# Designing an antibody against a UPF0235 protein

The target is UPF0235 protein UW94_C0013G0018, from the Parcubacteria group.

Target sequence: MKIIVHVKPRSSQAKVEQISDEEYKVWVRAVPEKGRANEEMQQLLADYFQIKRSAVRLVIGKTAREKLVEIIGK

Starting antibody Fv, with heavy and light chains each numbered sequentially: VH: EVQLVQSGAEVKKPGESLKISCKGSGYTFTSHVLAWVRQMPGKGLEWMGMIYPRDSWTRYSPSFQGQVTISADKSITTAYLQWSSLKASDTAMYYCARYGEEPEDTIAYWGQGTLVTVSS VL: DIVMTQTPLSSPVTLGQPASISCRSSQSLLYDFYENQLSWLQQRPGQPPRLLIYKASNRFSGVPDRFSGSGAGTDFTLKISRVEAEDVGVYYCMQSLKFPNTFGGGTKVEIK

Folding the sequences together gives this model.
């Protein structure tokens, strides 16, 4: 499954919200440093979809506000 | 070295179909997102859409959604841009382009372009 | 979509003199790592675009050091320290922060 993720870093909240069938918004507390925001995003999505963090893969957008994320598996 | 080699120029009439190609070499084709970019005569650049060749996942610019089809054949490391019915307004130069690793998320490599001329 | 506005539309330059091109975005291009997702492309006559500068100020491989980029947020500048005949062409800024990626309208650099 492929989704578009809009990431909000340095948030007071850590949450996932589905915007549409293929679009999600993710708020992360992480500061924008050394991939920490991306790691927190991956963990929050893994928790949301009840899968392993390794099943949440960034396809493109590691350094962009809109990310293509693959949810691998079942 | 990364190379994107596109098919040759096309002269078509309105209503005809067309499929143009972009062959990638010098990298792992299935590991990189590829985009198509339009340049109308005397105009700037327009991002049309992209494809992830590993599974052919595509995303289109809203302006091009339903107007073209982007596809890939990973067995021959080739991406395609396709029209079912050409219009005179489709006359343009079309580039395939690949996103880089360094730089990340930036269009870094460009094909030589395919000129499509649609005239009655 | 992020709108990219370039000035000037045309920049006639005497050979060996500097050129400066401005690009403004409708929203900040700053990413979480203090990096600005702004690139500069060169399109020589009859050729495809070529990446010159990425992340506002980094030269891509094989780009001469007479090309430099600066700026942050919404305002960016490409400079050519000494224009050579081979630098004739159209220069585009491009943002990589969001999809669709969007381009400035272009600046034509020409020798006068």
């Amino acid at each position: 499954m492929k989704i578009i993720v809009h990431v909000k870093p340095r948030s007071s909240q850590a949450k996932v919200e589905q915007i549409s069938d293929e679009e999600y918004k993710v708020w992360v507390r992480a500061v924008p440093e050394k991939g920490r925001a991306n790691e927190e995003m991956q963990q929050l999505l893994a928790d949301y979809f009840q899968i392993k963090r390794s099943a949440v893969r960034l396809v493109i957008g590691k350094t962009a506000r809109e990310k293509l994320v693959e949810i691998i598996g079942k | 070295e990364v190379q994107l080699v596109q098919s040759g120029a096309e002269v078509k009439k309105p209503g005809e179909s067309l499929k143009i190609s972009c062959k990638g070499s010098g990298y792992t084709f299935t590991s990189h997102v590829l985009a198509w970019v339009r340049q109308m005569p005397g105009k700037g650049l327009e991002w049309m859409g992209m494809i992830y060749p590993r599974d052919s996942w595509t995303r289109y610019s809203p302006s091009f959604q339903g107007q073209v089809t982007i596809s890939a054949d990973k067995s021959i490391t080739t991406a395609y841009l396709q029209w079912s019915s050409l219009k005179a307004s489709d006359t343009a130069m079309y580039y395939c382009a690949r996103y880089g690793e360094e730089p990340e998320d930036t269009i870094a490599y460009w094909g030589q372009g395919t000129l499509v001329t649609v005239s009655s | 979509d992020i709108v990219m506005t370039q000035t000037p539309l045309s920049s006639p330059v005497t050979l060996g003199q500097p050129a400066s091109i401005s690009c403004r975005s409708s929203q900040s291009l700053l990413y979480d790592f203090y990096e600005n997702q702004l690139s500069w492309l060169q399109q020589r006559p009859g050729q495809p675009p070529r990446l010159l500068i990425y992340k506002a100020s980094n030269r891509f491989s094989g780009v001469p050091d007479r090309f430099s980029g600066s700026g942050a947020g919404t305002d960016f500048t490409l400079k050519i320290s000494r224009v050579e005949a081979e630098d004739v062409g159209v220069y585009y800024c491009m943002q990589s922060l969001k999809f669709p990626n969007t381009f400035g309208g272009g600046t034509k650099v020409e020798i006068k």

Every structure here is a prediction, and every verdict on binding is computed from those structures rather than measured.

1. What happens when light Y31N is paired with light S96R? Predicted affinity falls, and the starting design stays. Light Y31, in CDR-L1, lies against target T63, A64 and R65 and hydrogen-bonds to N38, K67 and the K62 backbone, while light S96 in CDR-L3 only grazes target A64. The candidate cannot be placed reliably on the target, and either losing the ring or adding a bulky arginine could be responsible.

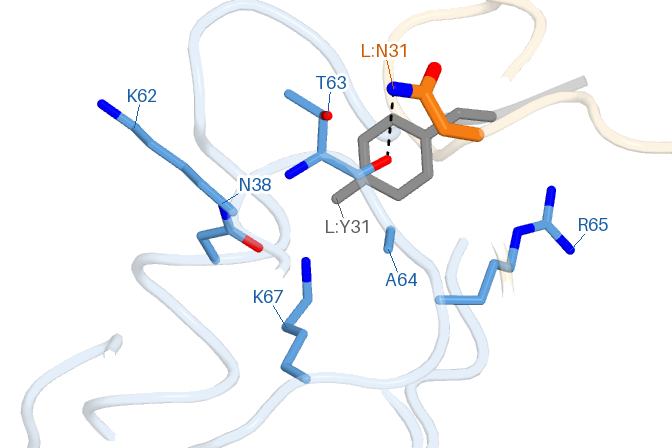
Light Y31N, with the old side chain gray, the new one orange, and target N38, K62, T63, A64, R65 and K67 blue. Each close-up shows one of several predicted models, with close polar atoms joined by dashes; the text goes by what most predictions agree on, which may be fewer bonds.

2. Does heavy E102D, a shorter acid in CDR-H3, make a difference? Predicted affinity is about the same, and the substitution is not kept. Neither side chain holds a lasting contact with the target, and the charge is unchanged.

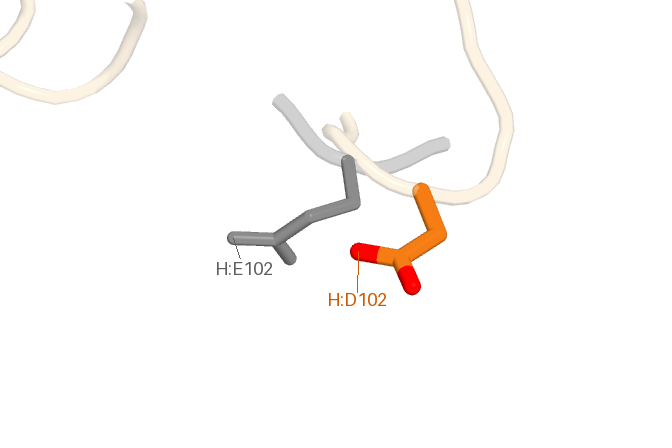
Heavy E102D, with no target residue near enough to draw.

3. How does light Y31E fare on its own? It is disfavored by the calculation and dropped. No dependable binding position emerges for the candidate. Glutamate might seem suited to target R65 and K67, but the result suggests that charge cannot replace tyrosine's broad ring and hydrogen-bonding tip.

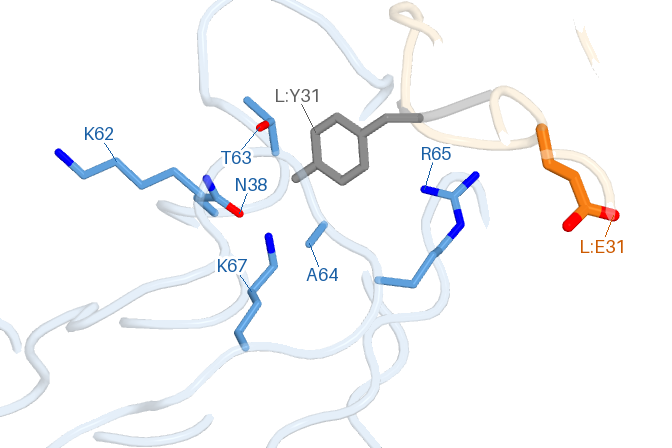
Light Y31E laid onto the earlier design's pose, near target N38, K62, T63, A64, R65 and K67.

4. What about heavy P103E with light K98V? The pair is predicted to stabilize the complex and becomes the best design so far. In CDR-L3, light K98 rests against target R65, whereas valine meets E66. Heavy position 103 has no consistent contact before or after. Elsewhere, heavy R59 switches its salt bridge from target E66 to E23, heavy W57 gains a hydrogen bond to target E22, and heavy E102 reaches target K62. Removing a positive charge beside arginine may help, as may freeing CDR-H3 from a proline, but the effects cannot be separated.

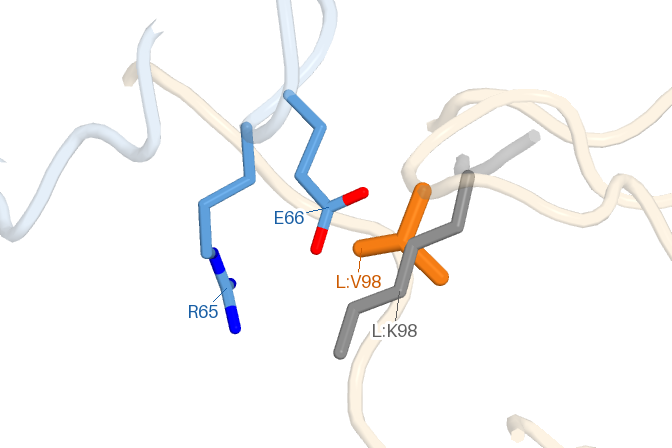
Light K98V beside target R65 and E66.

5. What does a hydrophobic replacement, light Y31L, do? Predicted affinity falls sharply, so tyrosine stays. Here it hydrogen-bonds to target N38 and touches T63, A64, R65 and K67, while the leucine candidate has no trustworthy placement. Leucine lacks both the flat ring and the hydroxyl, so hydrophobicity alone appears insufficient.

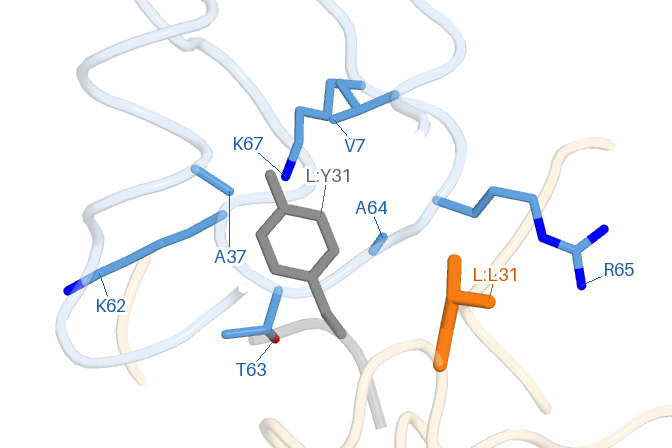
Light Y31L among target V7, A37, K62, T63, A64, R65 and K67.

6. How does the complex respond to light L97D in CDR-L3? Predicted affinity rises sharply, making this the best design so far. Leucine sits against target A64 and R65, with its backbone hydrogen-bonded to those of R65 and E66. Aspartate preserves that pairing and adds a salt bridge to R65 and a hydrogen bond to its backbone, which probably explains the gain. CDR-L1 also shifts: light Y31 reaches target P9 and gives up its bond to N38, and light Y34 releases the backbone of target P32.

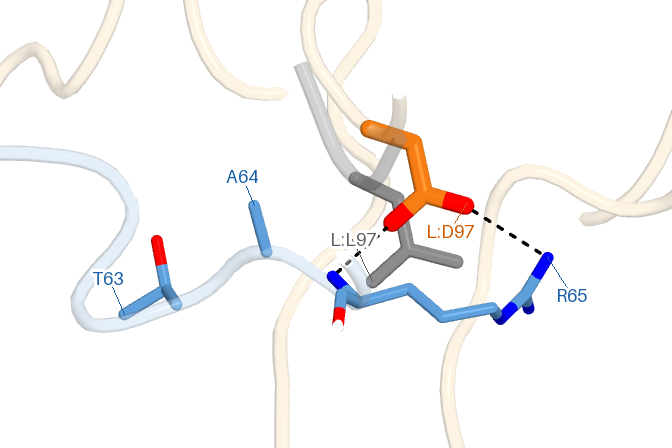
Light L97D beside target T63, A64 and R65.

7. What comes of combining heavy Y52N with light S28G, F33L and Y34K? The set is predicted to destabilize the complex and is left behind. In CDR-H2, heavy N52 still touches target K2 but loses V59 and the hydrogen bond to R57. Light K34 retains none of tyrosine's contacts, including hydrogen bonds to target N38 and K67. Light L33 trades a hydrophobic patch for target E33 and a backbone bond to P32, while light position 28 stays marginal. Light F99 also leaves target I60. With losses so scattered, no single substitution can be blamed.

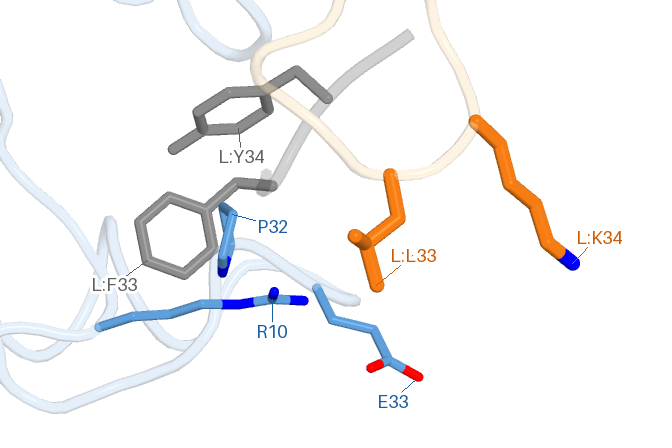
Light F33L and Y34K near target R10, P32 and E33, with the old binder laid onto the new pose.

8. What if light Y31S and Y34Q put smaller polar groups in place of both rings? Predicted affinity is lower, and neither is kept. Light Y31 contacts target V7, P9 and R65, whereas serine meets A64 and the T63 backbone. Light Y34 lies along target K62 to A64 and bonds to N38 and K67, whereas glutamine only skims R10 and E33. Light F33 moves onto target T63 and K67, apparently without making up for the lost aromatic surface.

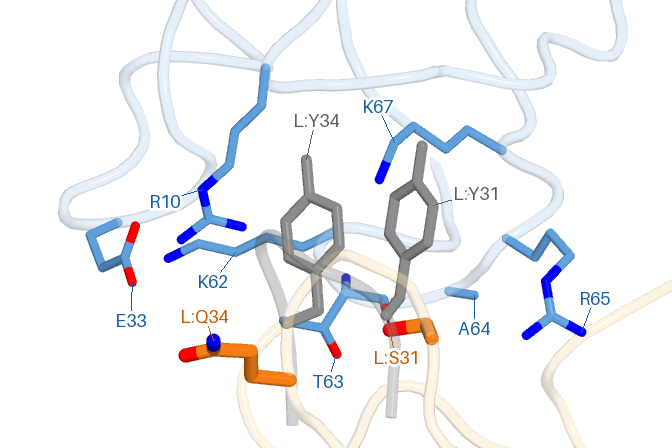
Light Y31S and Y34Q with target R10, E33, K62, T63, A64, R65 and K67.

9. What is the effect of light Y34V alone? Predicted affinity is essentially level, and the tyrosine is retained. Valine abandons the contacts around target N38 and K67 and touches target K34 instead. Meanwhile, light Y31 regains its hydrogen bond to target N38, suggesting that one tyrosine can partly cover for the other.

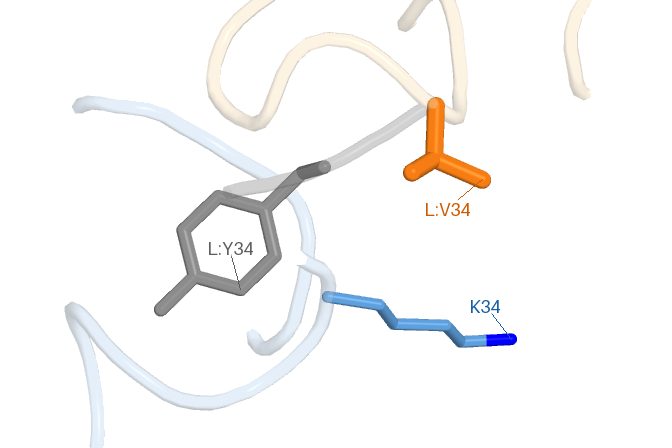
Light Y34V near target K34, with the old binder laid onto the new pose.

10. How do light F33G and D97I perform together? They are strongly disfavored by the calculation and discarded. Glycine gives up phenylalanine's contacts with target V7, P9, P32 and A37. Isoleucine keeps the backbone pairing with target R65 and E66, but cannot supply aspartate's salt bridge or side-chain hydrogen bond. This candidate alone cannot tell us which loss matters more.

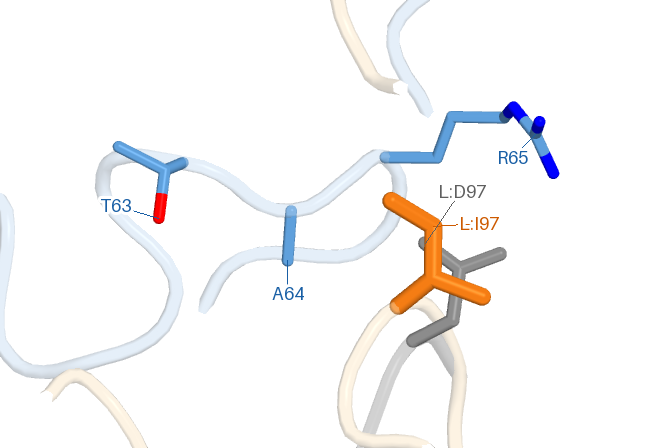
Light D97I beside target T63, A64 and R65.

11. What follows from heavy D105G with light L30I, Y31H and Y34W? Predicted affinity is much lower, and none is adopted. Heavy D105 in CDR-H3 hydrogen-bonds to the backbone of target G61, K62 and T63 and to the T63 side chain, all of which glycine forfeits. Light H31 holds target R65 but loses V7 and P9, light W34 makes broad contact, and light position 30 has little to lose. A carboxylate suits exposed backbone NH groups, so its removal is a plausible but untested cause.

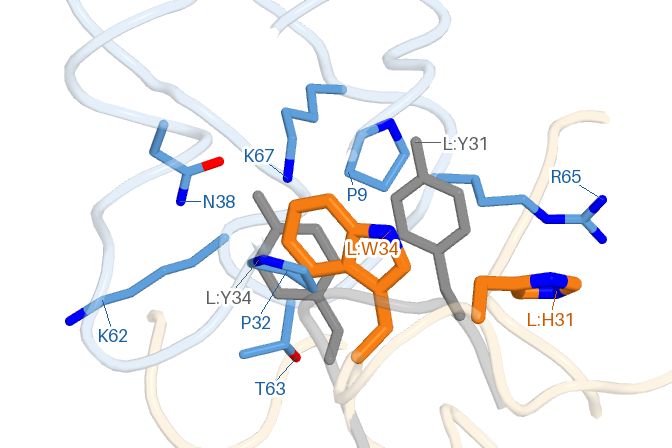
Light Y34W and Y31H among target P9, P32, N38, K62, T63, R65 and K67.

12. Where does heavy Y52F lead when joined by light D32N, V98K and F99Y? The combination is predicted to destabilize the complex greatly and is set aside. Without the hydroxyl, heavy F52 loses the hydrogen bond to target R57. Light K98 returns a positive charge to the vicinity of target R65, light Y99 loses target I60, and light N32 settles closer to target P32. Repulsion and lost contacts could both contribute.

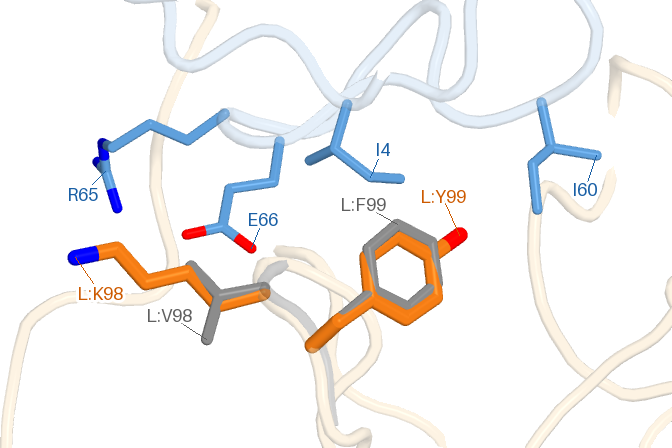
Light F99Y and V98K with target I4, I60, R65 and E66.

13. What does light F33G do by itself? Predicted affinity hardly moves, and the best design so far keeps its phenylalanine. The ring contacts target V7, P9, P32 and A37, while glycine merely brushes P32, so those contacts appear dispensable. This points to light D97I as the main cost in candidate 10, at least when glycine is present.

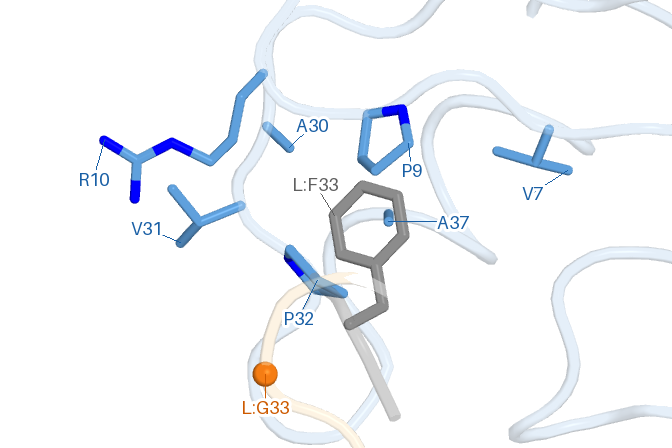
Light F33G near target V7, P9, R10, A30, V31, P32 and A37.

14. How does heavy E102N fare alongside light Q37Y? Predicted affinity falls steeply, and both are rejected. Heavy E102 by now forms a salt bridge with target K62, and light Q37 in CDR-L1 fits against target T63 and A64, bonding to the backbone and side chain of T63. The candidate's placement is too uncertain to read. Neutral asparagine cannot form the bridge and tyrosine may crowd the target loop, but neither effect is isolated.

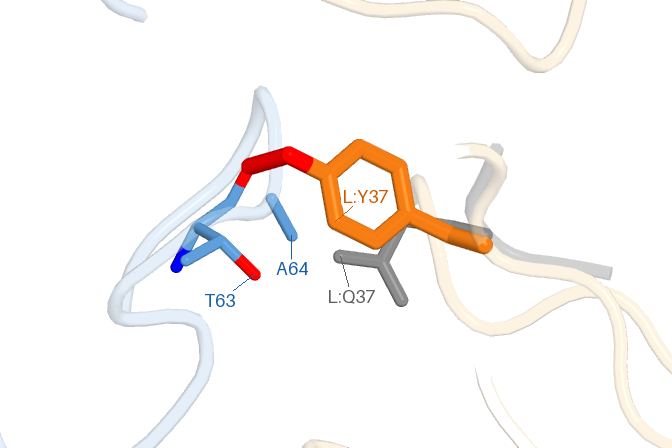
Light Q37Y beside target T63 and A64.

15. What happens with light F33M and D97W? The calculation disfavors the pair, which is not kept. Methionine holds none of phenylalanine's contacts, and light Y31 slips away from target V7 and P9. Tryptophan touches target A64 and R65 and preserves the backbone pairing, but the salt bridge is gone. Since light F33 can be removed with little effect, losing aspartate is the likelier cause.

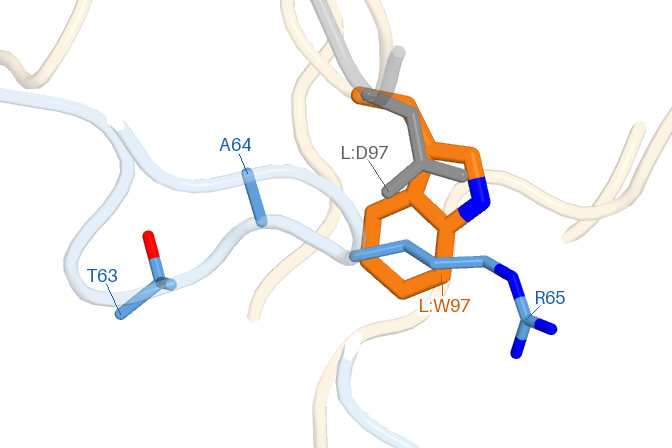
Light D97W next to target T63, A64 and R65.

16. What of heavy E101D and E102D with light E35F and N101H? Predicted affinity is higher, and this becomes the best design so far. Light E35 in CDR-L1 only grazes target T63, whereas phenylalanine rests against target T63 and K34. Heavy D102 keeps the salt bridge to target K62, and position 101 of each chain stays out of steady contact. Light Y31 recovers its bond to target N38, and light Y34 gains target E33. The new ring may help, though the credit belongs to the whole set.

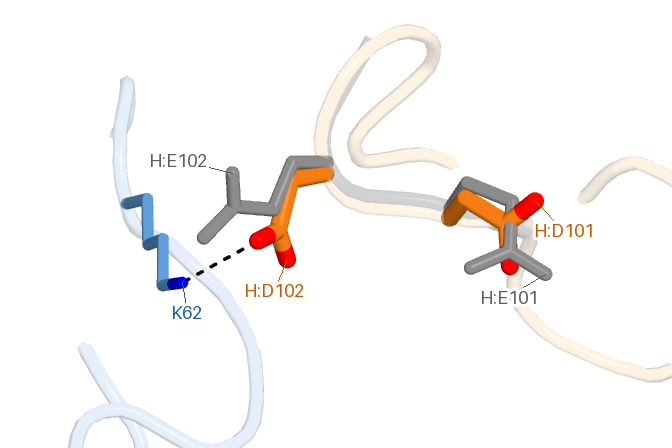
Heavy E102D and E101D with target K62.

17. What results from heavy D102E with light F33G, F35D and D97I? Predicted affinity falls, leaving the best design so far unchanged. Heavy E102 still pairs with target K62. Light G33 loses target R10 and P32, light D35 loses target K34, and light I97 again lacks the salt bridge to target R65. Heavy R54 gains a bridge to target E70, evidently not enough to compensate. The result fits a preference for aspartate at light 97, although the other substitutions may contribute.

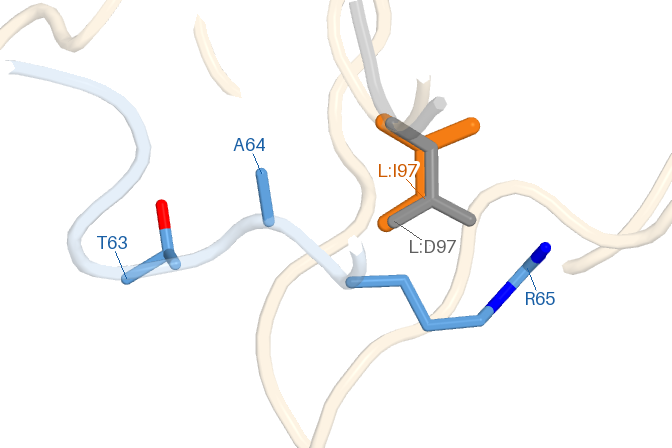
Light D97I with target T63, A64 and R65.

The best design overall is candidate 16, whose predicted affinity is far higher than that of the start. It carries heavy E101D, E102D and P103E, and light E35F, L97D, K98V and N101H.

Final sequence: VH: EVQLVQSGAEVKKPGESLKISCKGSGYTFTSHVLAWVRQMPGKGLEWMGMIYPRDSWTRYSPSFQGQVTISADKSITTAYLQWSSLKASDTAMYYCARYGDDEEDTIAYWGQGTLVTVSS VL: DIVMTQTPLSSPVTLGQPASISCRSSQSLLYDFYFNQLSWLQQRPGQPPRLLIYKASNRFSGVPDRFSGSGAGTDFTLKISRVEAEDVGVYYCMQSDVFPHTFGGGTKVEIK

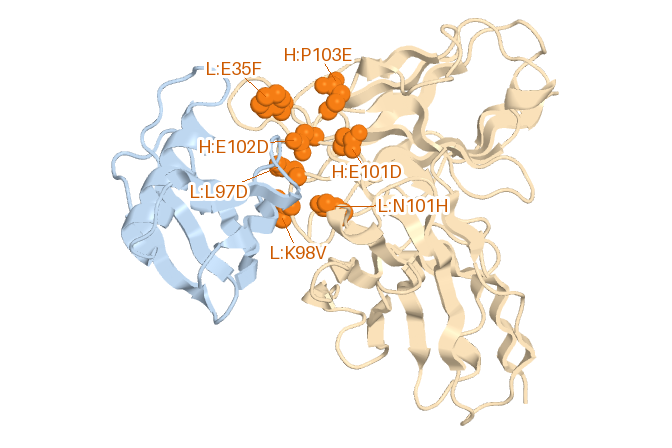
The final complex, with the target pale blue, the binder pale orange and side chains that differ from the start as orange spheres.

The predictions favor a binder that grips the target's G61 to R65 loop with well-placed acids and aromatic rings. The clearest preferences are aspartate at light 97, engaging both the charge and the backbone of target R65, and tyrosine at light 31, offering a flat surface and a hydroxyl that can reach target N38. With less direct support, they favor aspartate at heavy 105 against the loop's backbone, either acid at heavy 102 for target K62, glutamine at light 37 and phenylalanine at light 35 around target T63, and a neutral residue at light 98. Beside this loop, the rings of heavy Y52, W57 and Y99 and light F99 cover the target's strands at K2, I4, V59, I60 and L68.

The calculations argue against replacing light Y31 or putting a hydrophobic side chain at light 97. Combinations that include a positive charge at light 98, a bulky ring at light 37 or glycine at heavy 105 are also disfavored. Light 33 and 34 each tolerate a smaller residue when changed alone, a reminder that a side chain rich in modelled contacts is not always one that predicted affinity depends on.